# Mutating a nanobody against a TfoX domain protein

The target is a TfoX N-terminal domain-containing protein from Candidatus Staskawiczbacteria.

Target sequence: MVKDNSFYKYIIYDVLHNIQGITSKSMFGGWGIYKNGKIFAIIIENELYFKESSGNKKYFEHISSHKFSYDRKGKTIEMAYWLVPEELLENRQEIRELLEISIK

Starting nanobody, numbered sequentially along the chain: EVQLVESGGGLVQAGGSLGLSCSASGLTVSLQSMGWYRQAPGKQREFVARISRDGSINYADTVKGRFTISRDNAKNTVYLQMNSLKPEDTAVYYCSSVDRSFNVYWGQGTLVTVSS

The two are predicted to dock like this:
């Protein structure tokens, strides 16, 4: 099974271009993204999710985003990672500002 | 105190046009990411259009080519020109603002009804 990396490359090499301390790790179903060794985001199924923080929770709630969830053993498991809207990905300055409040 | 006040909503026949305005006070629109969202009865609020602080503009696919967002920094006002309106454009339209700290503000909404 071949994993499609086009979205991953877009996030890493375009959206997050030149941000210091960005690393990533492949994981089943997607990618984990780290800033200075601390995970702040995941990529799953061509969507970017930011880890919930005290700085970003109200924003995601106010725009009616949703948390990543999946089914395991008949139960829905919700992770504290919020969908980043696609319209925001098209503005590097604003996504970088969101990253900064997310990792504080 | 931040206030966003929408105006210009009303009843229009399919194929027609409407212009919406969003007058802001308590913030400077050029320093915000300004946007329009809409909510039809029984549906979640959905993105329509956005003009970012740097002037870049984004539209939902469903409105591209028909709707135009703009702003007038001197009047502290954001506009949504809606052309070629369809019955599925019927909704309450909300102005939004997002500042650099990602505080979100919403207007009260203005109703647009597009009759067939």

Nothing here is measured: all structures and effects on binding are a model's predictions.

1. What happens when the nanobody takes arginine 53 to proline in its CDR2 loop and phenylalanine 102 to isoleucine in CDR3? Result: predicted binding is much weaker, and the starting sequence remains the working design. Originally, Arg53 forms a salt bridge with the target's Glu97, while Phe102 lies against a largely hydrophobic helical patch that includes Tyr59, Leu88, Leu98 and Ile101. The variant has no reliable bound structure, and the lost charge, the lost ring or proline's backbone restriction could each be responsible.

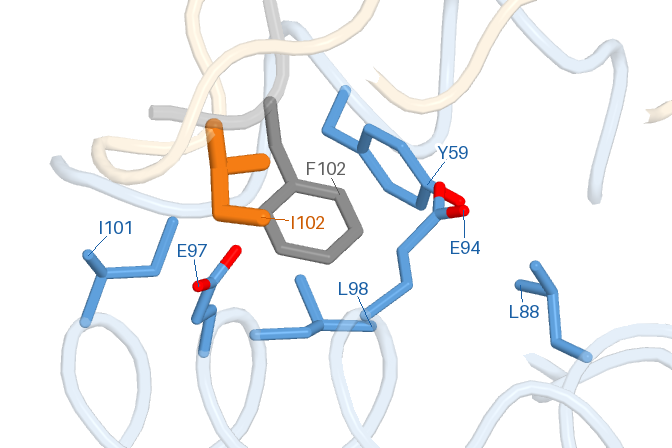
Phenylalanine 102 to isoleucine, with the old side chain gray, the new one orange, and target residues including Tyr59, Leu88 and Leu98 blue. Throughout, dashed lines are the polar contacts of just the one model drawn; the description keeps to bonds found in a majority of the models.

2. Can aromatics replace charges, with arginine 53 to tyrosine and, in CDR3, arginine 100 to tryptophan? Result: the variant is predicted to bind far more weakly. In the working design these arginines pair with the target's Glu97. Neither ring offers a positive charge, and their bulk may be hard to accommodate, but the model cannot place the variant well enough to say.

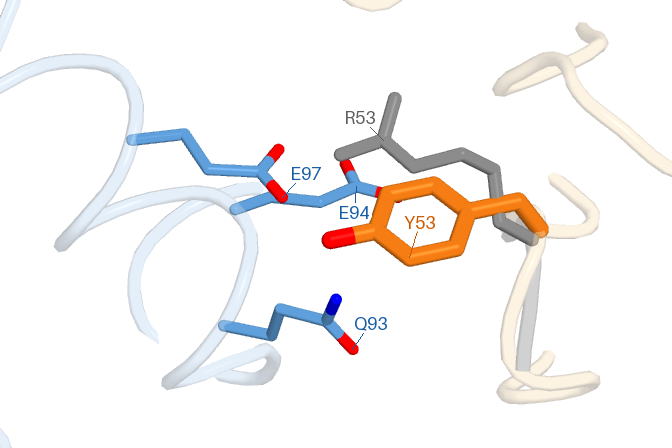
Arginine 53 to tyrosine, overlaid on the working design's pose, near target Gln93, Glu94 and Glu97.

3. What about serine 52 to threonine in CDR2, with serine 101 to lysine in CDR3? Result: predicted affinity is much lower. Ser52 hydrogen bonds to the target's Asn91 and Glu94, whereas Ser101 only grazes target Ile101. Threonine keeps the hydroxyl, so its extra methyl may crowd the site, though without a trustworthy structure the lysine cannot be excluded.

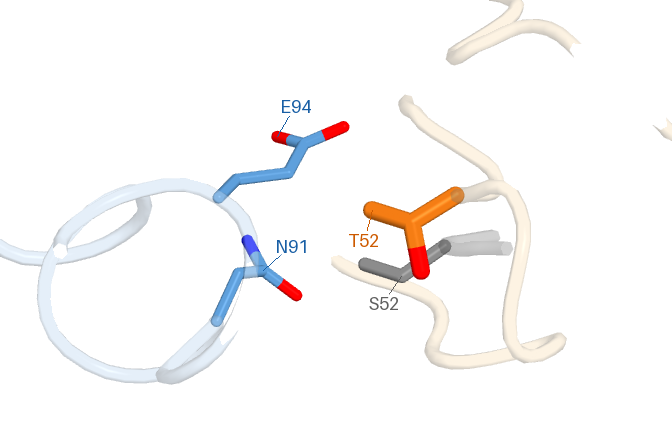
Serine 52 to threonine beside target Asn91 and Glu94.

4. How does CDR2 respond to arginine 53 to serine plus aspartate 54 to tyrosine? Result: predicted binding is weaker. Ser53 loses the arginine's hold on target Glu94 and Glu97. Where Asp54 hydrogen bonds to target Asn91, Tyr54 lies across Asn91, Gln93 and Glu94 and hydrogen bonds to Glu97. Elsewhere the framework gains contacts around target His62, while the nanobody's Phe47, Ser52 and Asn58 lose some. A neutral hydrogen bond may be a poor substitute for the salt bridge.

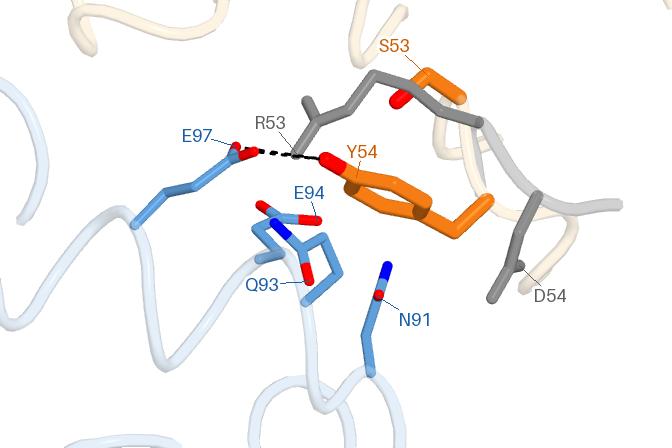
Aspartate 54 to tyrosine and arginine 53 to serine, with target Asn91, Gln93, Glu94 and Glu97.

5. Is there room in CDR2 for aspartate 54 to tryptophan and serine 56 to arginine? Result: this pair is predicted to bind much more weakly. The original side chains are short and hydrogen bond to Asn91, in a target loop. Much larger replacements plausibly disrupt that close approach, although no dependable arrangement emerges to show how.

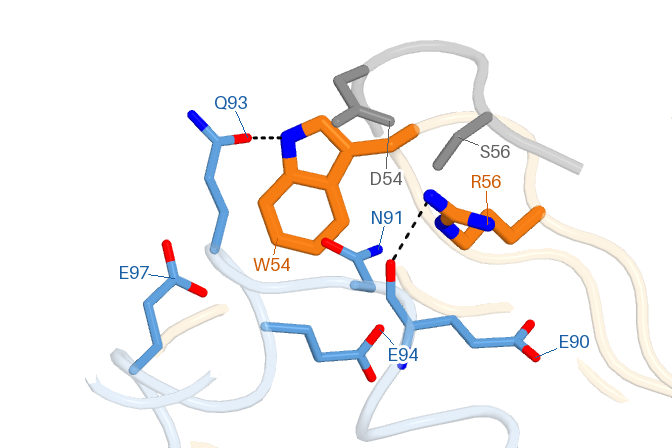
Aspartate 54 to tryptophan and serine 56 to arginine, near target Glu90, Asn91 and Gln93.

6. What do small polar residues do, as in aspartate 54 to threonine and arginine 100 to serine? Result: predicted affinity is far lower. The mutations remove the carboxylate that bonds to target Asn91 and a positive charge that meets target Glu97. The variant's placement is uncertain, so neither loss can be singled out.

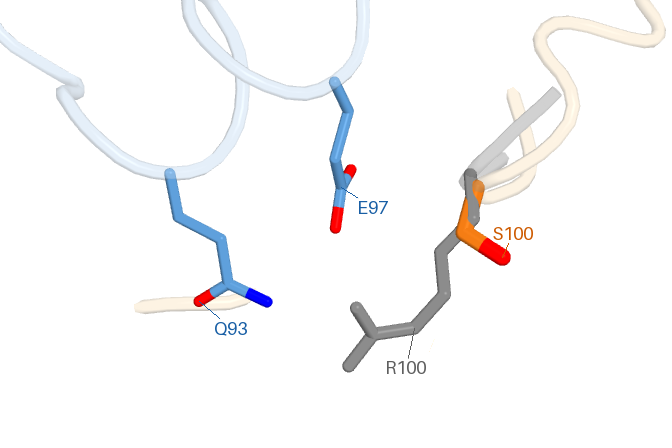
Arginine 100 to serine with target Gln93 and Glu97.

7. What follows from serine 33 to lysine in CDR1, together with aspartate 54 to phenylalanine? Result: much weaker binding is predicted. Ser33 just brushes the target's Glu94, which might seem a natural partner for lysine, but the model finds no convincing complex. Lysine may be too long for this spot, and phenylalanine cannot reproduce the aspartate's hydrogen bond to target Asn91.

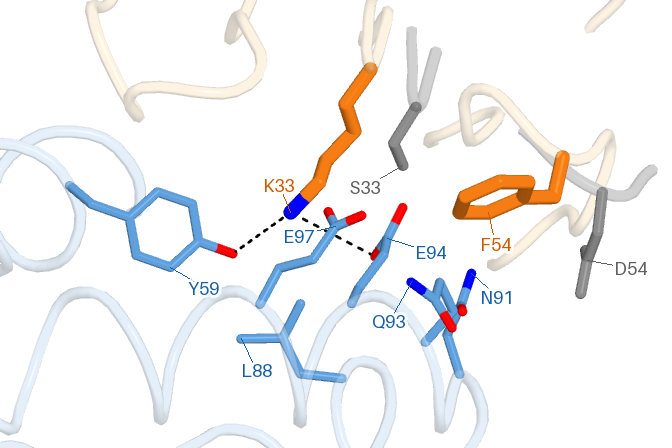
Serine 33 to lysine and aspartate 54 to phenylalanine, among target residues including Leu88, Asn91 and Glu94.

8. How do the milder mutations arginine 53 to glutamine and arginine 100 to lysine fare? Result: the variant is predicted to bind far more weakly. Of these partners of target Glu97, position 100 keeps its charge and position 53 becomes neutral. That points tentatively to Arg53 as the costlier loss, though the new contacts cannot be determined.

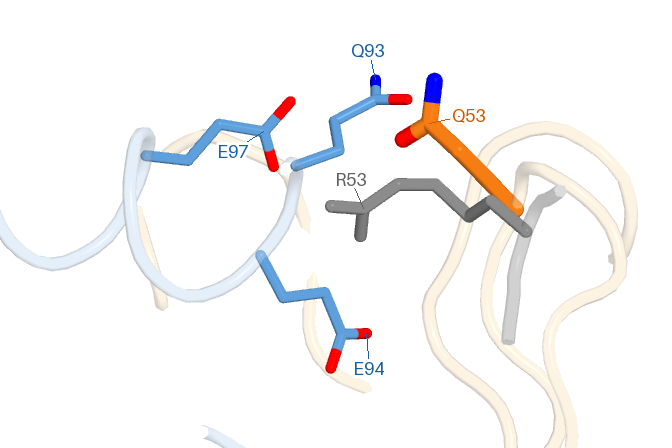
Arginine 53 to glutamine near target Gln93, Glu94 and Glu97.

9. What if aspartate 54 to serine accompanies phenylalanine 102 to isoleucine? Result: predicted binding is much weaker, with no settled position on the target. Serine may fall short of target Asn91, and branched isoleucine may cover the patch around target Tyr59 and Leu98 less well than a flat ring. Ile102 also appears in variant 1, but neither variant isolates it.

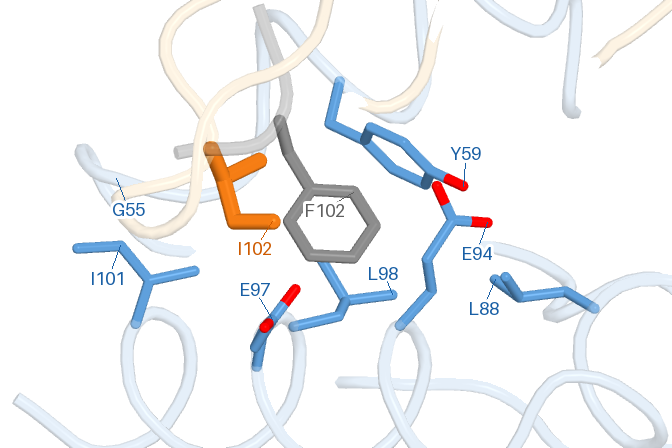
Phenylalanine 102 to isoleucine, with target residues including Tyr59, Leu88, Leu98 and Ile101.

10. Can an arginine move along CDR2, through arginine 50 to histidine and serine 52 to arginine? Result: predicted affinity is lower. Arg50 rests against target Leu88 and forms a salt bridge with Glu94, whereas His50 makes no lasting contact. Arg52 takes over that bridge but gives up serine's bond to target Asn91. Packing grows around target His62, while the nanobody's Ser56 lets go of Asn91 and its Phe47 leaves Glu87. Supplying the charge from another position apparently does not preserve the surrounding fit.

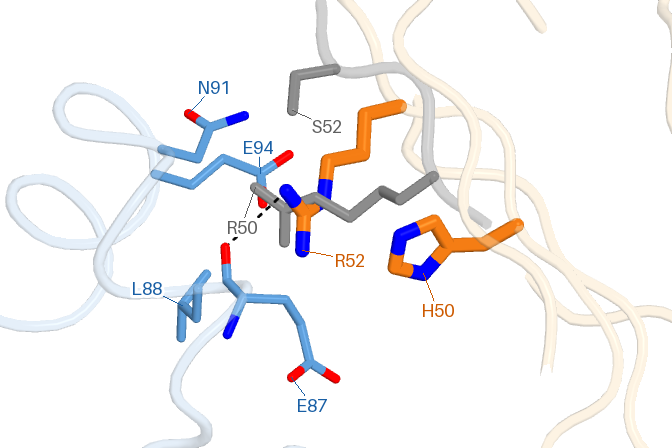
Serine 52 to arginine and arginine 50 to histidine, with target Glu87, Leu88, Asn91 and Glu94.

11. What is the effect of arginine 50 to leucine with arginine 100 to threonine? Result: the nanobody is predicted to bind much more weakly. Neither replacement can keep the salt bridges to target Glu94 and Glu97, and no reliable complex forms in the model. Stripping positive charge from opposite an acidic helix is a likely cause.

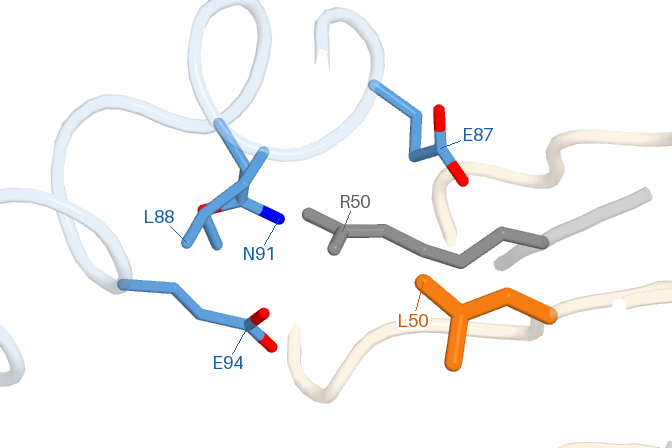
Arginine 50 to leucine beside target Glu87, Leu88, Asn91 and Glu94.

12. How about serine 33 to glycine and arginine 50 to tyrosine? Result: predicted affinity is far lower. Both original residues face target Glu94, Ser33 loosely and Arg50 through its salt bridge. The variant's geometry is unresolved, but losing that bridge would fit the other outcomes at position 50, and glycine might also loosen CDR1.

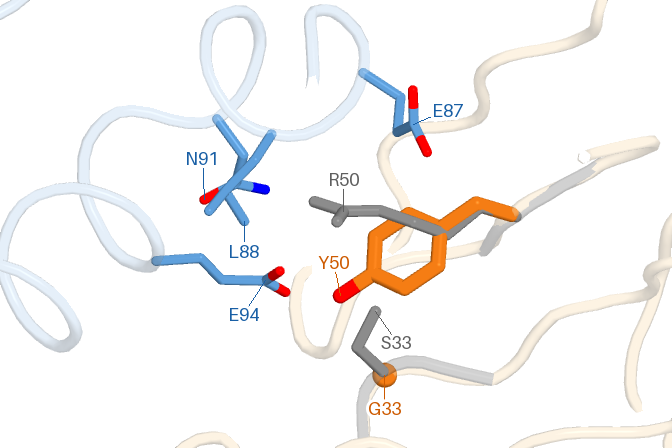
Arginine 50 to tyrosine and serine 33 to glycine, overlaid on the working design's pose, near target Glu87, Leu88 and Glu94.

13. What comes of serine 52 to asparagine and phenylalanine 102 to leucine? Result: predicted binding is far weaker. Asparagine needs more room than serine beside target Asn91 and Glu94, and leucine offers target Tyr59 and Leu98 no aromatic face. Either could matter, since the model gives no credible view of the new interface.

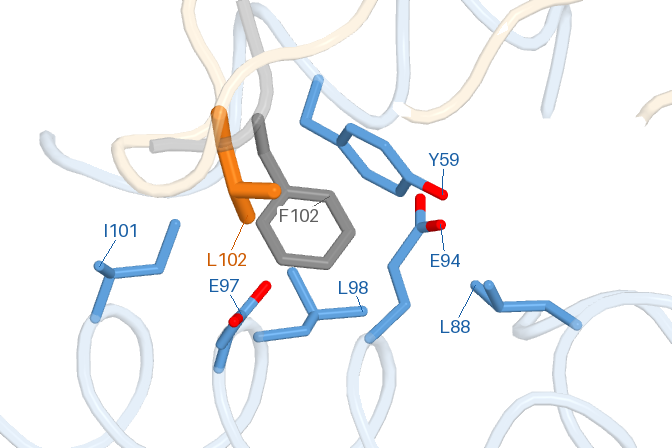
Phenylalanine 102 to leucine, with target residues including Tyr59, Leu88 and Leu98.

14. What happens with serine 52 to alanine and serine 101 to asparagine? Result: predicted binding is stronger, and both mutations enter the working design. Ala52 gives up the hydrogen bonds to target Asn91 and Glu94 and only skims them. Asn101, like the serine before it, hardly meets target Ile101, and the nanobody's Arg53 stops packing against Glu94. These contacts do not explain the gain, but they suggest that the hydroxyl at 52 is dispensable.

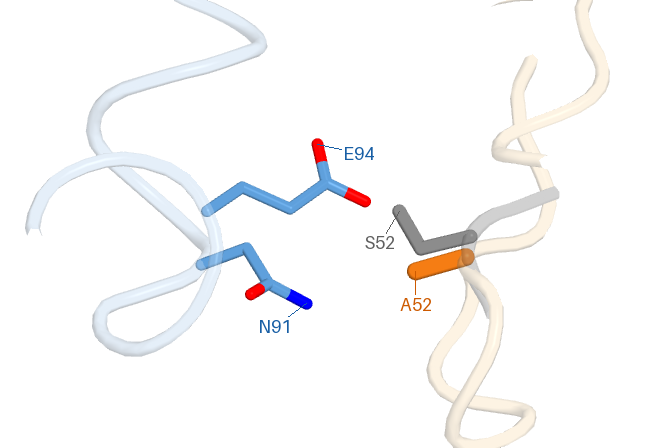
Serine 52 to alanine beside target Asn91 and Glu94.

15. How does CDR3 take arginine 100 to lysine and valine 104 to proline? Result: the variant is predicted to bind more tightly and becomes the working design. Lys100 retains only a faint contact with target Glu97, so the salt bridge from this position appears unnecessary. Val104 lies against target Tyr59, His62 and Ile63, whereas Pro104 meets Lys58 and His62.
Other contacts shift too: the nanobody's Tyr37 trades a hydrogen bond to target Glu87 for packing against Ile63, its Arg45 gains a backbone hydrogen bond to Ser64, and its Asn58 settles against Glu87. Meanwhile its Ser33 loses a hydrogen bond to Glu94, and its Phe102 leaves Leu88. Proline may stiffen the loop in a useful shape, though its effect cannot be separated from the lysine's.

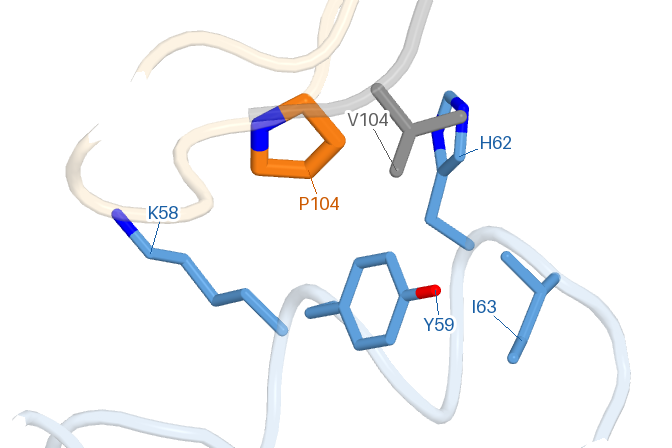
Valine 104 to proline with target Lys58, Tyr59, His62 and Ile63.

16. What do serine 33 to threonine in CDR1 and tyrosine 105 to serine in CDR3 change? Result: predicted affinity is higher, and both are carried forward. Thr33 hydrogen bonds to target Glu94, which Ser33 scarcely reaches, while position 105 stays at the fringe of target His62. Threonine's branching may hold its hydroxyl toward the carboxylate, although removing the tyrosine could also contribute.

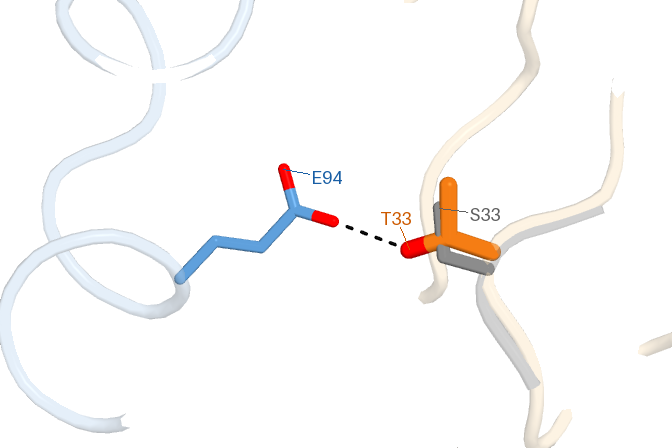
Serine 33 to threonine beside target Glu94.

17. What about serine 97 to threonine and proline 104 to phenylalanine, both in CDR3? Result: predicted binding is much weaker, so the working design keeps Ser97 and Pro104. Thr97 loses serine's light touch on target His62. Phe104 meets target Lys58 and His62 just as proline does, but its neighbors suffer: Ser96 loses its hydrogen bond to His62, and Asn103 detaches from Lys58. This suggests that loop shape matters more here than side chain size.

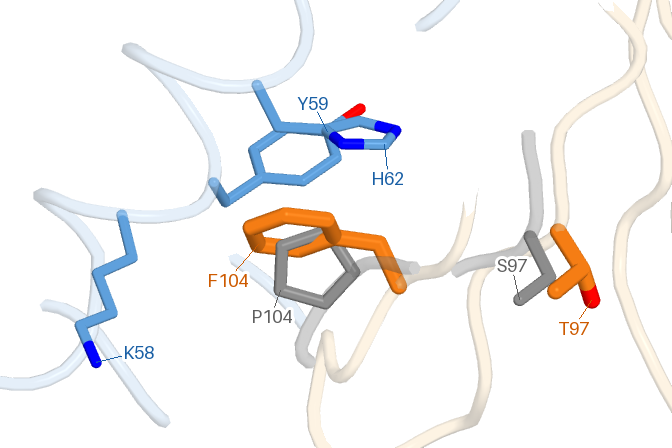
Proline 104 to phenylalanine and serine 97 to threonine, with target Lys58, Tyr59 and His62.

18. How do asparagine 58 to isoleucine in CDR2 and valine 98 to arginine in CDR3 compare with the working design? Result: they are predicted to make it bind far more weakly, and neither is kept. The nanobody's Asn58 rests against target Glu87 and hydrogen bonds to Glu90, while its Val98 sits against target Tyr59. The variant cannot be placed with confidence, but a greasy residue facing acids and a long charged one at a compact nonpolar contact are both plausible mismatches.

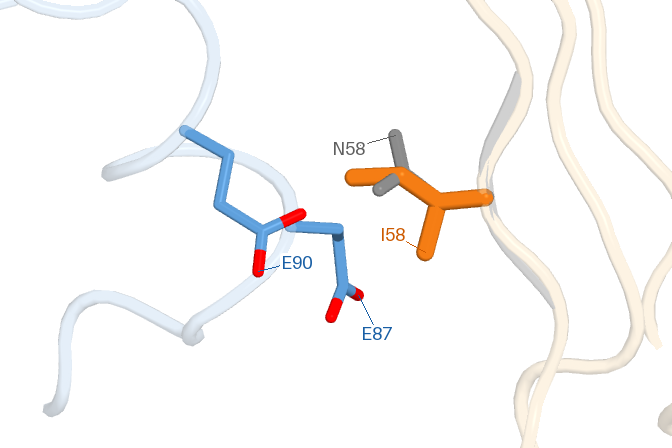
Asparagine 58 to isoleucine, overlaid on the working design's pose, near target Glu87 and Glu90.

The best design overall is variant 16, with much higher predicted affinity than the start. It carries serine 33 to threonine, serine 52 to alanine, arginine 100 to lysine, serine 101 to asparagine, valine 104 to proline and tyrosine 105 to serine.

Final sequence: EVQLVESGGGLVQAGGSLGLSCSASGLTVSLQTMGWYRQAPGKQREFVARIARDGSINYADTVKGRFTISRDNAKNTVYLQMNSLKPEDTAVYYCSSVDKNFNPSWGQGTLVTVSS

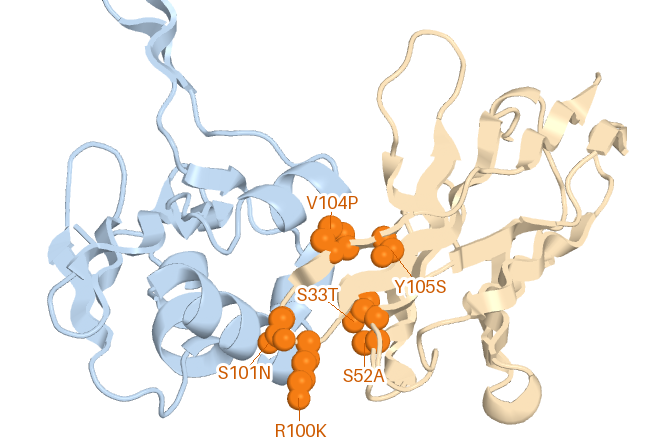
The final complex, with the target pale blue, the nanobody pale orange, and side chains that differ from the start as orange spheres.

What does this target want from a binder? Along its acidic stretch, the predictions favor well-placed positive charges and short polar side chains. The nanobody's Arg50 and Arg53 pair with target Glu94 and Glu97, respectively. Around them, its Thr33 hydrogen bonds to Glu94, its Asn58 to Glu90, and its Asp54 and Ser56 to Asn91, while framework Phe47 rests against Glu87. Little alanine suits position 52, and position 100 can do without a salt bridge when it holds lysine.

On the neighboring surface, the predictions favor nonpolar packing from CDR3: aromatic Phe102 against target Tyr59 and Leu98, compact Val98 against Tyr59, and Pro104 against Lys58 and His62. The nanobody's Ser96 and Asn103 add hydrogen bonds there, and its framework Tyr37, Arg45 and Trp106 engage the target from His62 to Ser64.

Because every variant changes two residues, advice on any single position is an inference. With that limit, the predictions argue against replacing the nanobody's Arg50, Arg53 or Asp54, exchanging its Phe102 for an aliphatic residue, or adding bulk at positions 52 and 104.